# Designing a minibinder against an ACT domain-containing protein

A tryptophan that follows two consecutive prolines is the landmark of this site on an ACT domain-containing protein from Planctomycetota. Around it lie mostly loops, rich in proline and small residues, along with a leucine from a strand and an arginine from a helix.

The target sequence, possibly one domain of a larger protein: MSAELGPASTFVFRIHPERLAIARLPAGSAVPPWAGGSWCTISHTVDELSIVCPQSRVPAAVQQERDKIAFGIEGVIPMTTIGLLAALCRALADAQVPVFAISTYDTDWLLVSADRLPAARRALERLGHRFSGSPPP

The starting design, a 69-residue minibinder: GKSEAEVFLDYLDENREWLRELVEDGKAKVTPTRYRFEGEDWIMFVITDNKGKPLYVDYLTEKEVEALQ

Co-folded model of the target and the binder:
Amino acid sequence: MSAELGPASTFVFRIHPERLAIARLPAGSAVPPWAGGSWCTISHTVDELSIVCPQSRVPAAVQQERDKIAFGIEGVIPMTTIGLLAALCRALADAQVPVFAISTYDTDWLLVSADRLPAARRALERLGHRFSGSPPP
Amino acid sequence: GKSEAEVFLDYLDENREWLRELVEDGKAKVTPTRYRFEGEDWIMFVITDNKGKPLYVDYLTEKEVEALQ
């Protein structure tokens, strides 16, 4: 049983300190030398090579969605936790905030456009969650 | 010497021979784009088909290209 599982389970969200880009390259392409830094998510599929990393690393000519801010739950979420990501995505959907979700072994992260972060933050704060840190400039 | 595109095509491994063949047959082209990253000068090579669809992207430093020209 998770220590956070109760009727009013609330979390602290940590804001990643750099703006990120979500880049798209053709399937089968090389992992670029710019993929890295404080954040690096790489997904190879038969359809695409998808890379998330600090936006300052991504060359302008690459197809990308810039100005993403990632925030995620501080600490470690037990792998057996049920419904947490769904509830977070529901809250953002109700606030009309598009979201790009990335789950890691320890936790879940949500990426939103910087201009939509205030709406995402308000939606999550209404549910009792808190944020630590400031959005990157 | 070789052009940057010729260096890149020669650099492609055997799993990508079909790309070299497309370029040689006039069905695709190689476009180099320069950028600087962490104190190094890079060339990003994009292979596109004749409709402009990107097929493959890979990278060499300017120094690597010069050494192979």

Every structure and every effect on binding described here came from computation rather than measurement.

In the starting model, the binder met the target mainly through three strands. The first faced target W34, R57 and P59, the second reached target P33 and V62, and the third ran along the target from L25 to W34. A script chose the changes, and each round was built on and compared with the best design so far. All changes were to the binder.

## Round 1: E17→K

Binder E17, in the second helix, had no lasting contact with the target. Reversing its charge with lysine was predicted to be harmless but brought no gain, so the starting design stayed. The lysine found no partner either, which probably explains why the charge mattered so little.

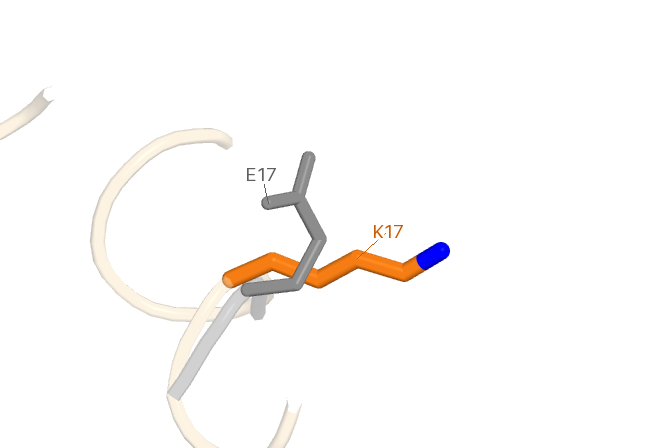
E17→K, with the old side chain gray and the new one orange; target residues, blue in these close-ups, are too distant to appear. Dashes in these pictures mark polar contacts in a single prediction; the discussion ignores those that don't recur across predictions.

## Round 2: R16→K

From a binder loop, R16 made a hydrogen bond to the backbone of target G28. Lysine, which keeps the positive charge on a shorter side chain, was predicted to be neutral and was not adopted. It only grazed target G28, suggesting that the original hydrogen bond contributed little.

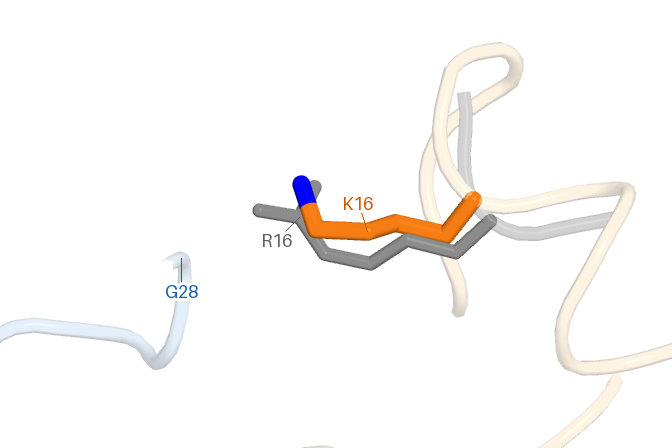
R16→K beside target G28.

## Round 3: F37→L + W42→K + V57→L

One residue changed on each of the three binder strands. F37 had rested against target W34 and R57, and W42 against target P33. Binder V57 had touched target L25 and P26 while its backbone formed hydrogen bonds with target S29 and A30.

The combination was predicted to be very harmful and was dropped. The binder could no longer be placed reliably on the target. Losing two aromatic rings and a β-branched residue suited to a strand may have undermined the binding face, but the damage could not be assigned to any one change.

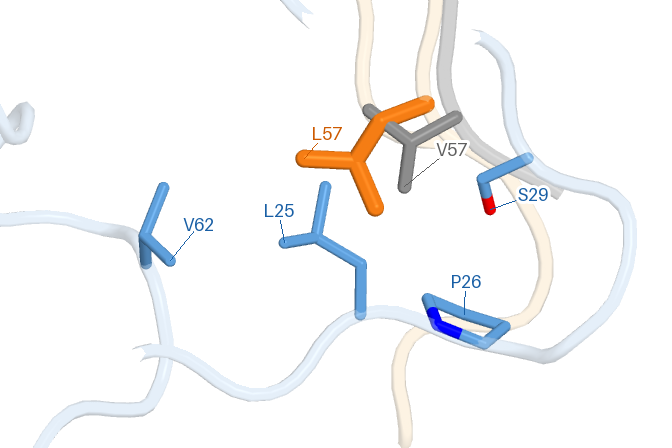
V57→L among target L25, P26, S29 and V62.

## Round 4: V46→T

Binder V46 sat in the second strand without a consistent target contact. Threonine has nearly the same branched shape, with a hydroxyl in place of one methyl group.

This change was predicted to be helpful, and the variant became the best design so far, carrying T46 forward. The threonine made no consistent target contact either, so the contacts did not explain the gain. An indirect effect on the binder's own structure is possible.

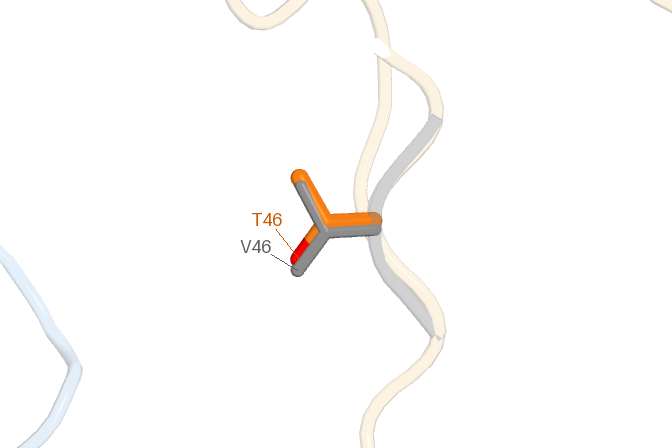
V46→T, with no target residue near enough to be drawn.

## Round 5: R16→K

With T46 in place, lysine again replaced the binder loop arginine that hydrogen-bonded to the backbone of target G28. The prediction was a harmless change with no benefit, and arginine stayed. As before, lysine made only glancing contact with target G28, further evidence that this bond was dispensable.

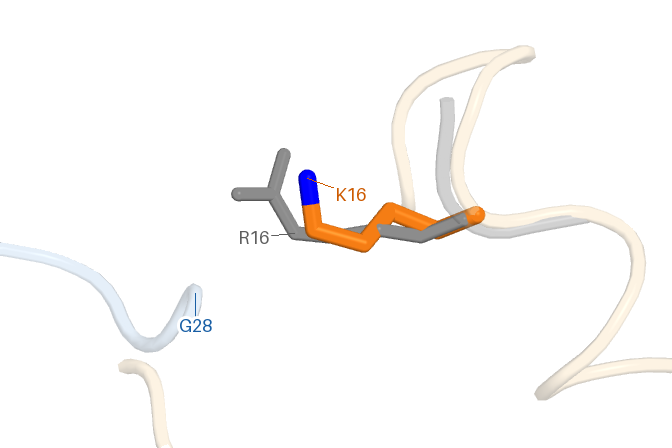
R16→K and the neighbouring target residue G28.

## Round 6: Y35→M

Binder Y35, on the first strand, lay against target W34 and P59. Exchanging its ring for a flexible methionine was predicted to be harmful, so tyrosine was retained.

Methionine still reached both target residues, but the surrounding contacts shifted. Binder F37 gained packing against target P33 and binder Y59 against target W34, while binder M44 lost touch with target V62. A flat, rigid ring may fit a tryptophan and proline surface better than a flexible chain does, even when both touch the same residues.

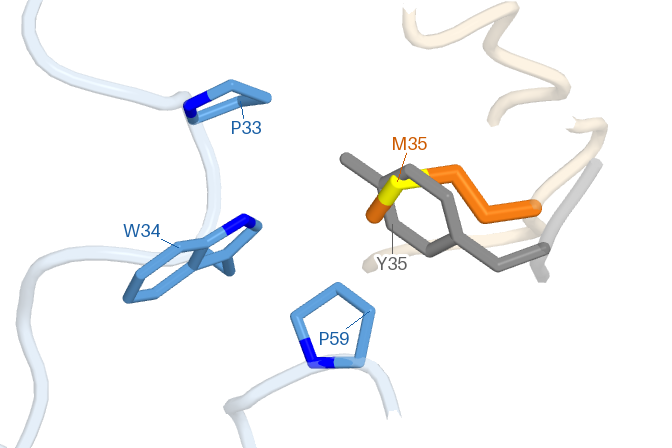
Y35→M with target P33, W34 and P59.

## Round 7: E66→K

Binder E66 lay in the third helix and had no regular partner on the target. A lysine here was predicted to be neutral, leaving the best design so far unchanged. It too stayed out of the interface, the likely reason this charge reversal was tolerated.

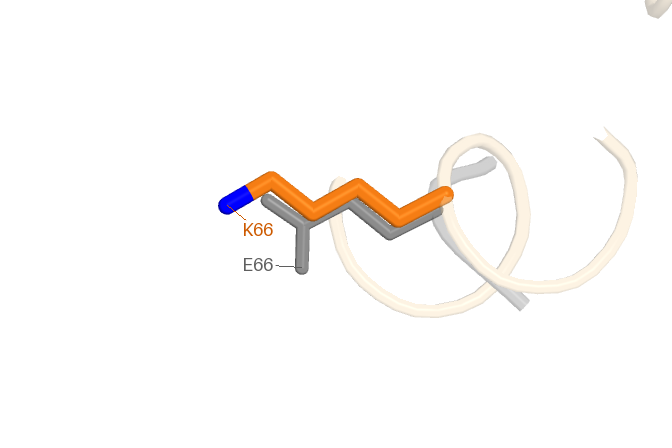
E66→K, with no target residue within drawing distance.

## Round 8: F37→Y

Tyrosine added a hydroxyl to binder F37, the first-strand ring that leaned on target W34 and R57. The addition was predicted to be very harmful and was rejected.

The new ring kept both contacts, reached target P33 and even formed a hydrogen bond to target R57. However, the salt bridge between binder E38 and that arginine disappeared. The tyrosine may have competed with the glutamate for the arginine, replacing a charged pair with a less valuable neutral bond.

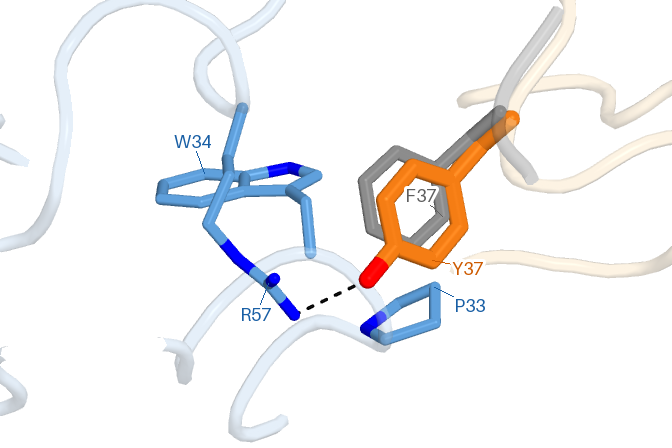
F37→Y facing target P33, W34 and R57.

## Round 9: F37→W

The same binder phenylalanine, set against target W34 and R57, was next enlarged to tryptophan. The predicted effect was strongly harmful, and phenylalanine remained.

Tryptophan touched the same two target residues, but binder E38 again lost its salt bridge to target R57. Since both larger rings had this effect, crowding around the arginine is a more general explanation than competition from a hydroxyl.

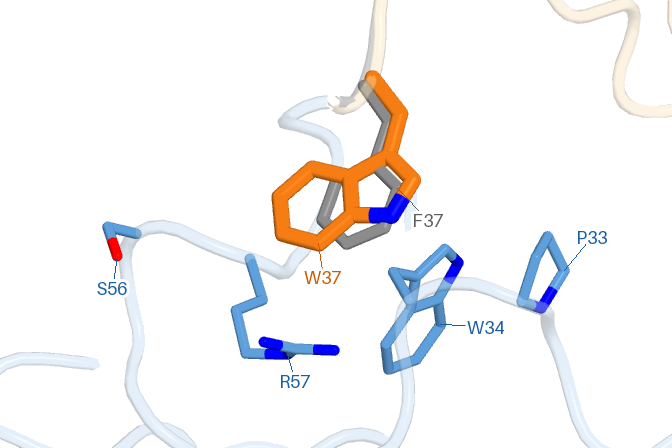
F37→W alongside target P33, W34, S56 and R57.

## Round 10: D58→M

On the binder's third strand, D58 sat against target A30. Methionine, longer and uncharged, was predicted to be very harmful and was not kept.

It scarcely reached target A30, so a more hydrophobic side chain did not bring closer packing. The short aspartate may fit better where the two backbones approach each other, although one weakened contact does not fully explain so large a loss.

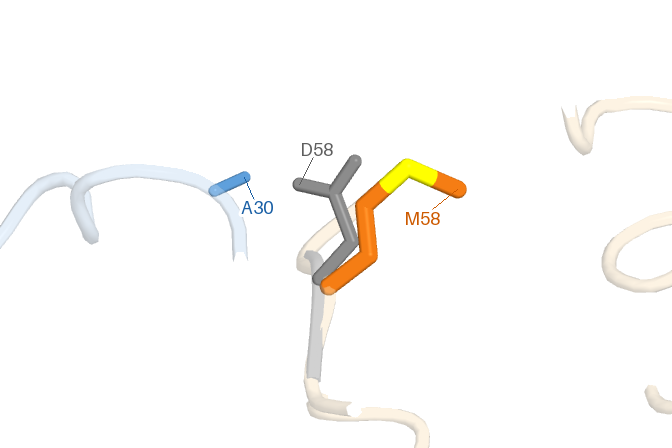
D58→M next to target A30.

## Round 11: Y56→Q

Binder Y56, also on the third strand, covered target G28 and S29. Replacing it with glutamine was predicted to be severely harmful, and the tyrosine stayed.

No dependable model of the complex emerged, so the new contacts were unknown. Glycine and serine leave a loop's backbone accessible, and a broad aromatic ring can plausibly lie across it in a way that a narrow, polar glutamine cannot.

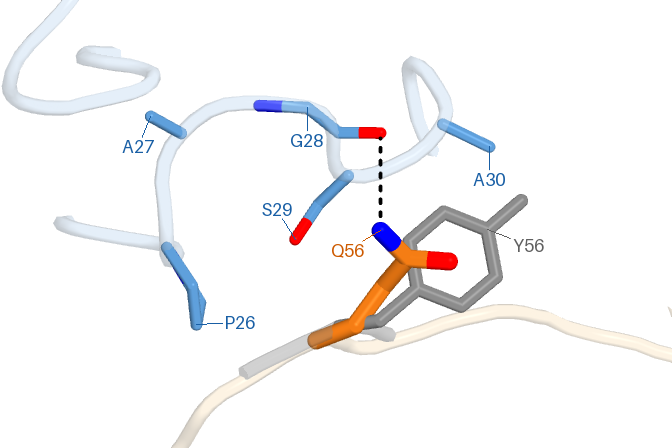
Y56→Q by the target loop from P26 to A30.

## Round 12: Y35→I + V57→Y + D58→M

Before these changes, binder Y35 touched target W34 and P59, and binder D58 touched target A30. Binder V57 nestled against target L25 and P26, with its backbone bonded to target S29 and A30.

Together the changes were predicted to be very harmful, and none was kept. The variant had no trustworthy bound arrangement. D58→M had already done great damage alone and may have been sufficient, so the round gave no separate verdict on isoleucine at binder position 35 or the bulky tyrosine at 57.

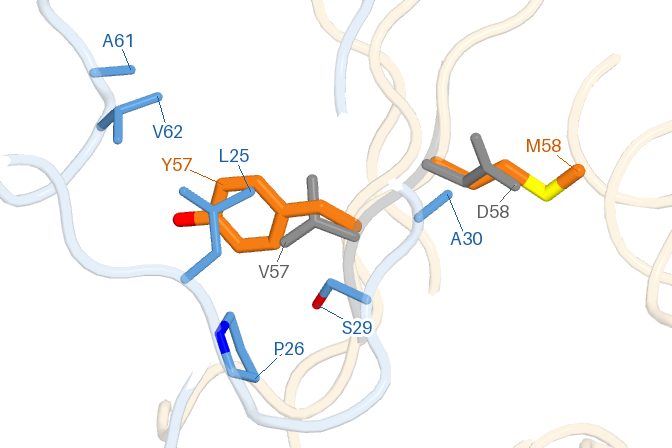
V57→Y + D58→M amid target L25, P26, S29, A30, A61 and V62.

## Round 13: Y35→L + E38→L + Y59→D

Binder Y35 had contacted target W34 and P59, while the binder loop residue E38 paired with target R57. Binder Y59, on the third strand, had covered target P32 and P33 and hydrogen-bonded to target W34.

This set was predicted to be harmful and was discarded. Binder L35 kept only target P59, binder L38 had no stable partner, and binder D59 kept only target P33. Losing the salt bridge and two links to target W34 could account for the decline, though their shares were not separable. The penalty was smaller than for F37→Y or F37→W, so a broken salt bridge may not have been the whole story in those rounds.

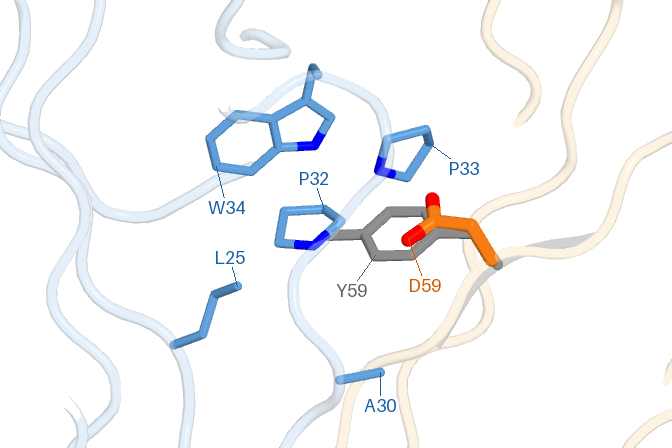
Y59→D with target L25, A30, P32, P33 and W34.

## Round 14: W42→F

From the binder's second strand, W42 rested on target P33. Shrinking it to phenylalanine was predicted to be harmful, and tryptophan held its place.

The smaller ring still met target P33. Proline packs well against aromatic faces, and tryptophan's broader, more electron-rich surface probably made the better partner.

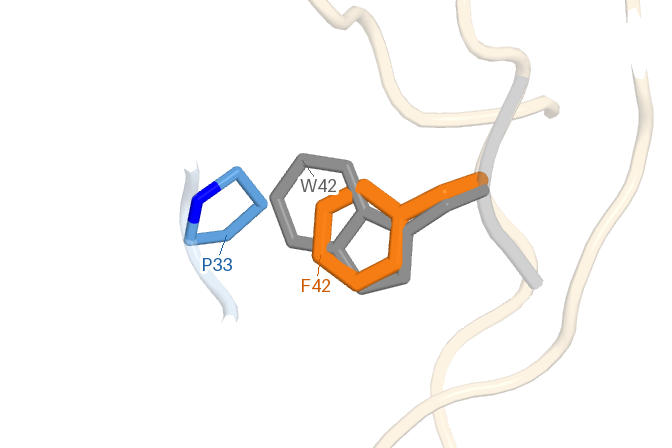
W42→F against target P33.

## Round 15: F37→W + L55→Y + Y59→A

Binder F37 had lain against target W34 and R57. On the third strand, binder L55 had just brushed target P26 and A27, while binder Y59 engaged target P32, P33 and W34.

The three changes were predicted to be strongly harmful and were set aside. The binder's position on the target became too uncertain to read contacts from. F37→W had been very damaging alone and was a likely contributor, while the effects of the other two remained unresolved.

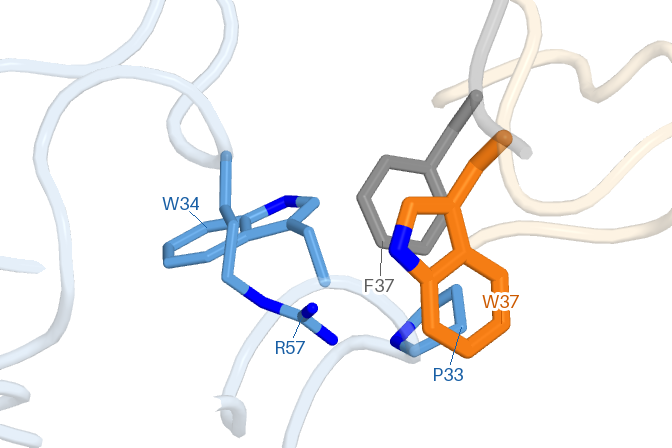
F37→W near target P33, W34 and R57.

## Round 16: R16→K + T33→I + Y59→D

Binder R16 had bonded to the backbone of target G28, and binder T33, on the first strand, had only skimmed target A61. Binder Y59 had lain over target P32 and P33, with a hydrogen bond to target W34.

The combination was predicted to be very helpful. It became the best design so far, with all three changes joining V46→T.

Binder I33 now sat firmly against target A61, whereas binder K16 hardly reached target G28 and binder D59 touched only target P33. Better nonpolar packing by isoleucine, a residue well suited to strands, is an attractive explanation, since R16→K had been neutral alone. However, neither T33→I nor Y59→D was tried singly, so the gain belongs to the set. Y59→D had also appeared in the harmful round 13, which shows how little a combination reveals about one member.

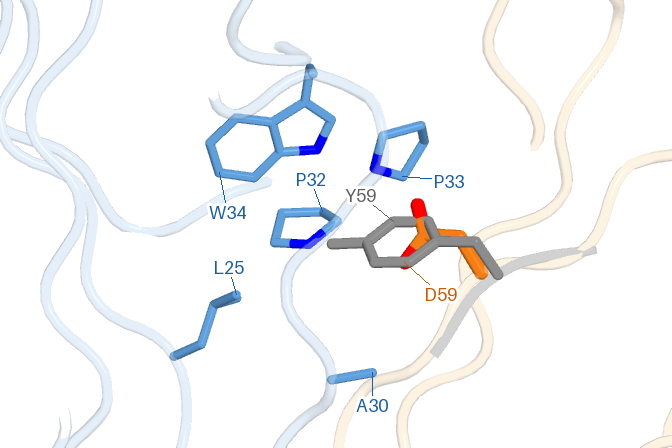
Y59→D shown among target L25, A30, P32, P33 and W34.

## Round 17: E38→P

Proline replaced binder E38, the loop residue that formed the salt bridge with target R57. The change was predicted to be very harmful, and glutamate was retained.

The modelling found no convincing way to seat this variant. Proline removes the negative charge and also restricts the backbone, so it may have both broken the ion pair and displaced the adjacent binder F37.

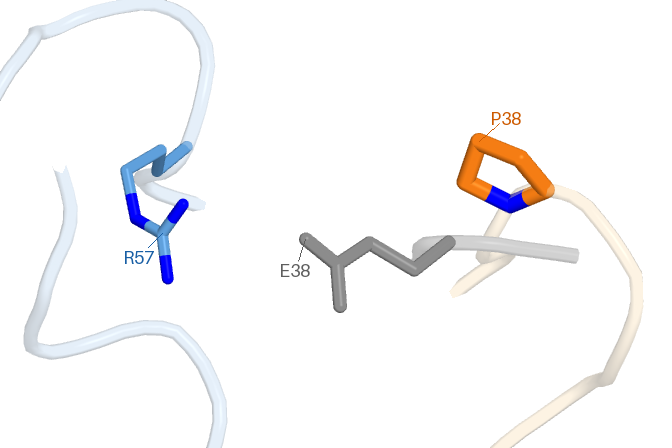
E38→P with target R57, the variant superimposed on the earlier design's pose.

## The final design: R16→K + T33→I + V46→T + Y59→D

The best design overall came from round 16 and was predicted to bind far better than the starting one.

Its sequence: GKSEAEVFLDYLDENKEWLRELVEDGKAKVTPIRYRFEGEDWIMFTITDNKGKPLYVDDLTEKEVEALQ

Its interface was modelled with confidence and kept the original three-strand layout. Besides the closer contact of binder I33 with target A61, binder M44 also reached A61, and binder F37 reached target P33.

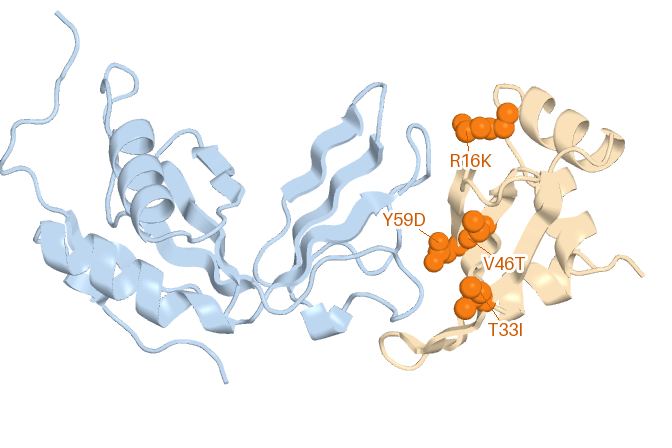
The whole final complex, with the target pale blue, the binder pale orange and the side chains that differ from the start as orange spheres.

## What this target wants from a binder

Around target P33, W34 and P59, the predictions favor aromatic rings of particular sizes: tyrosine at binder position 35, phenylalanine at 37 and tryptophan at 42. Beside them, they favor a glutamate at binder position 38 that is free to pair with target R57.

Along target L25 to A30, they favor a closely fitted strand. Binder Y56 covered the loop, and the short D58 met target A30. Between them, binder V57 supplied compact nonpolar packing and backbone hydrogen bonds, though it was never changed alone. Binder P54 on target P26 and binder M44 on target A61 and V62 completed the surface but went untested.

The best prediction also combined a hydrophobic isoleucine at binder position 33 with aspartate at 59 and lysine at 16, so in that setting position 59 needed no ring. Threonine was favored at binder position 46 for reasons the contacts did not reveal, and charge reversals at 17 and 66 made no appreciable difference.

On the binder, the predictions argue against enlarging F37, shrinking W42, trading the rings of Y35 or Y56 for flexible chains, putting methionine at 58, or placing proline at 38.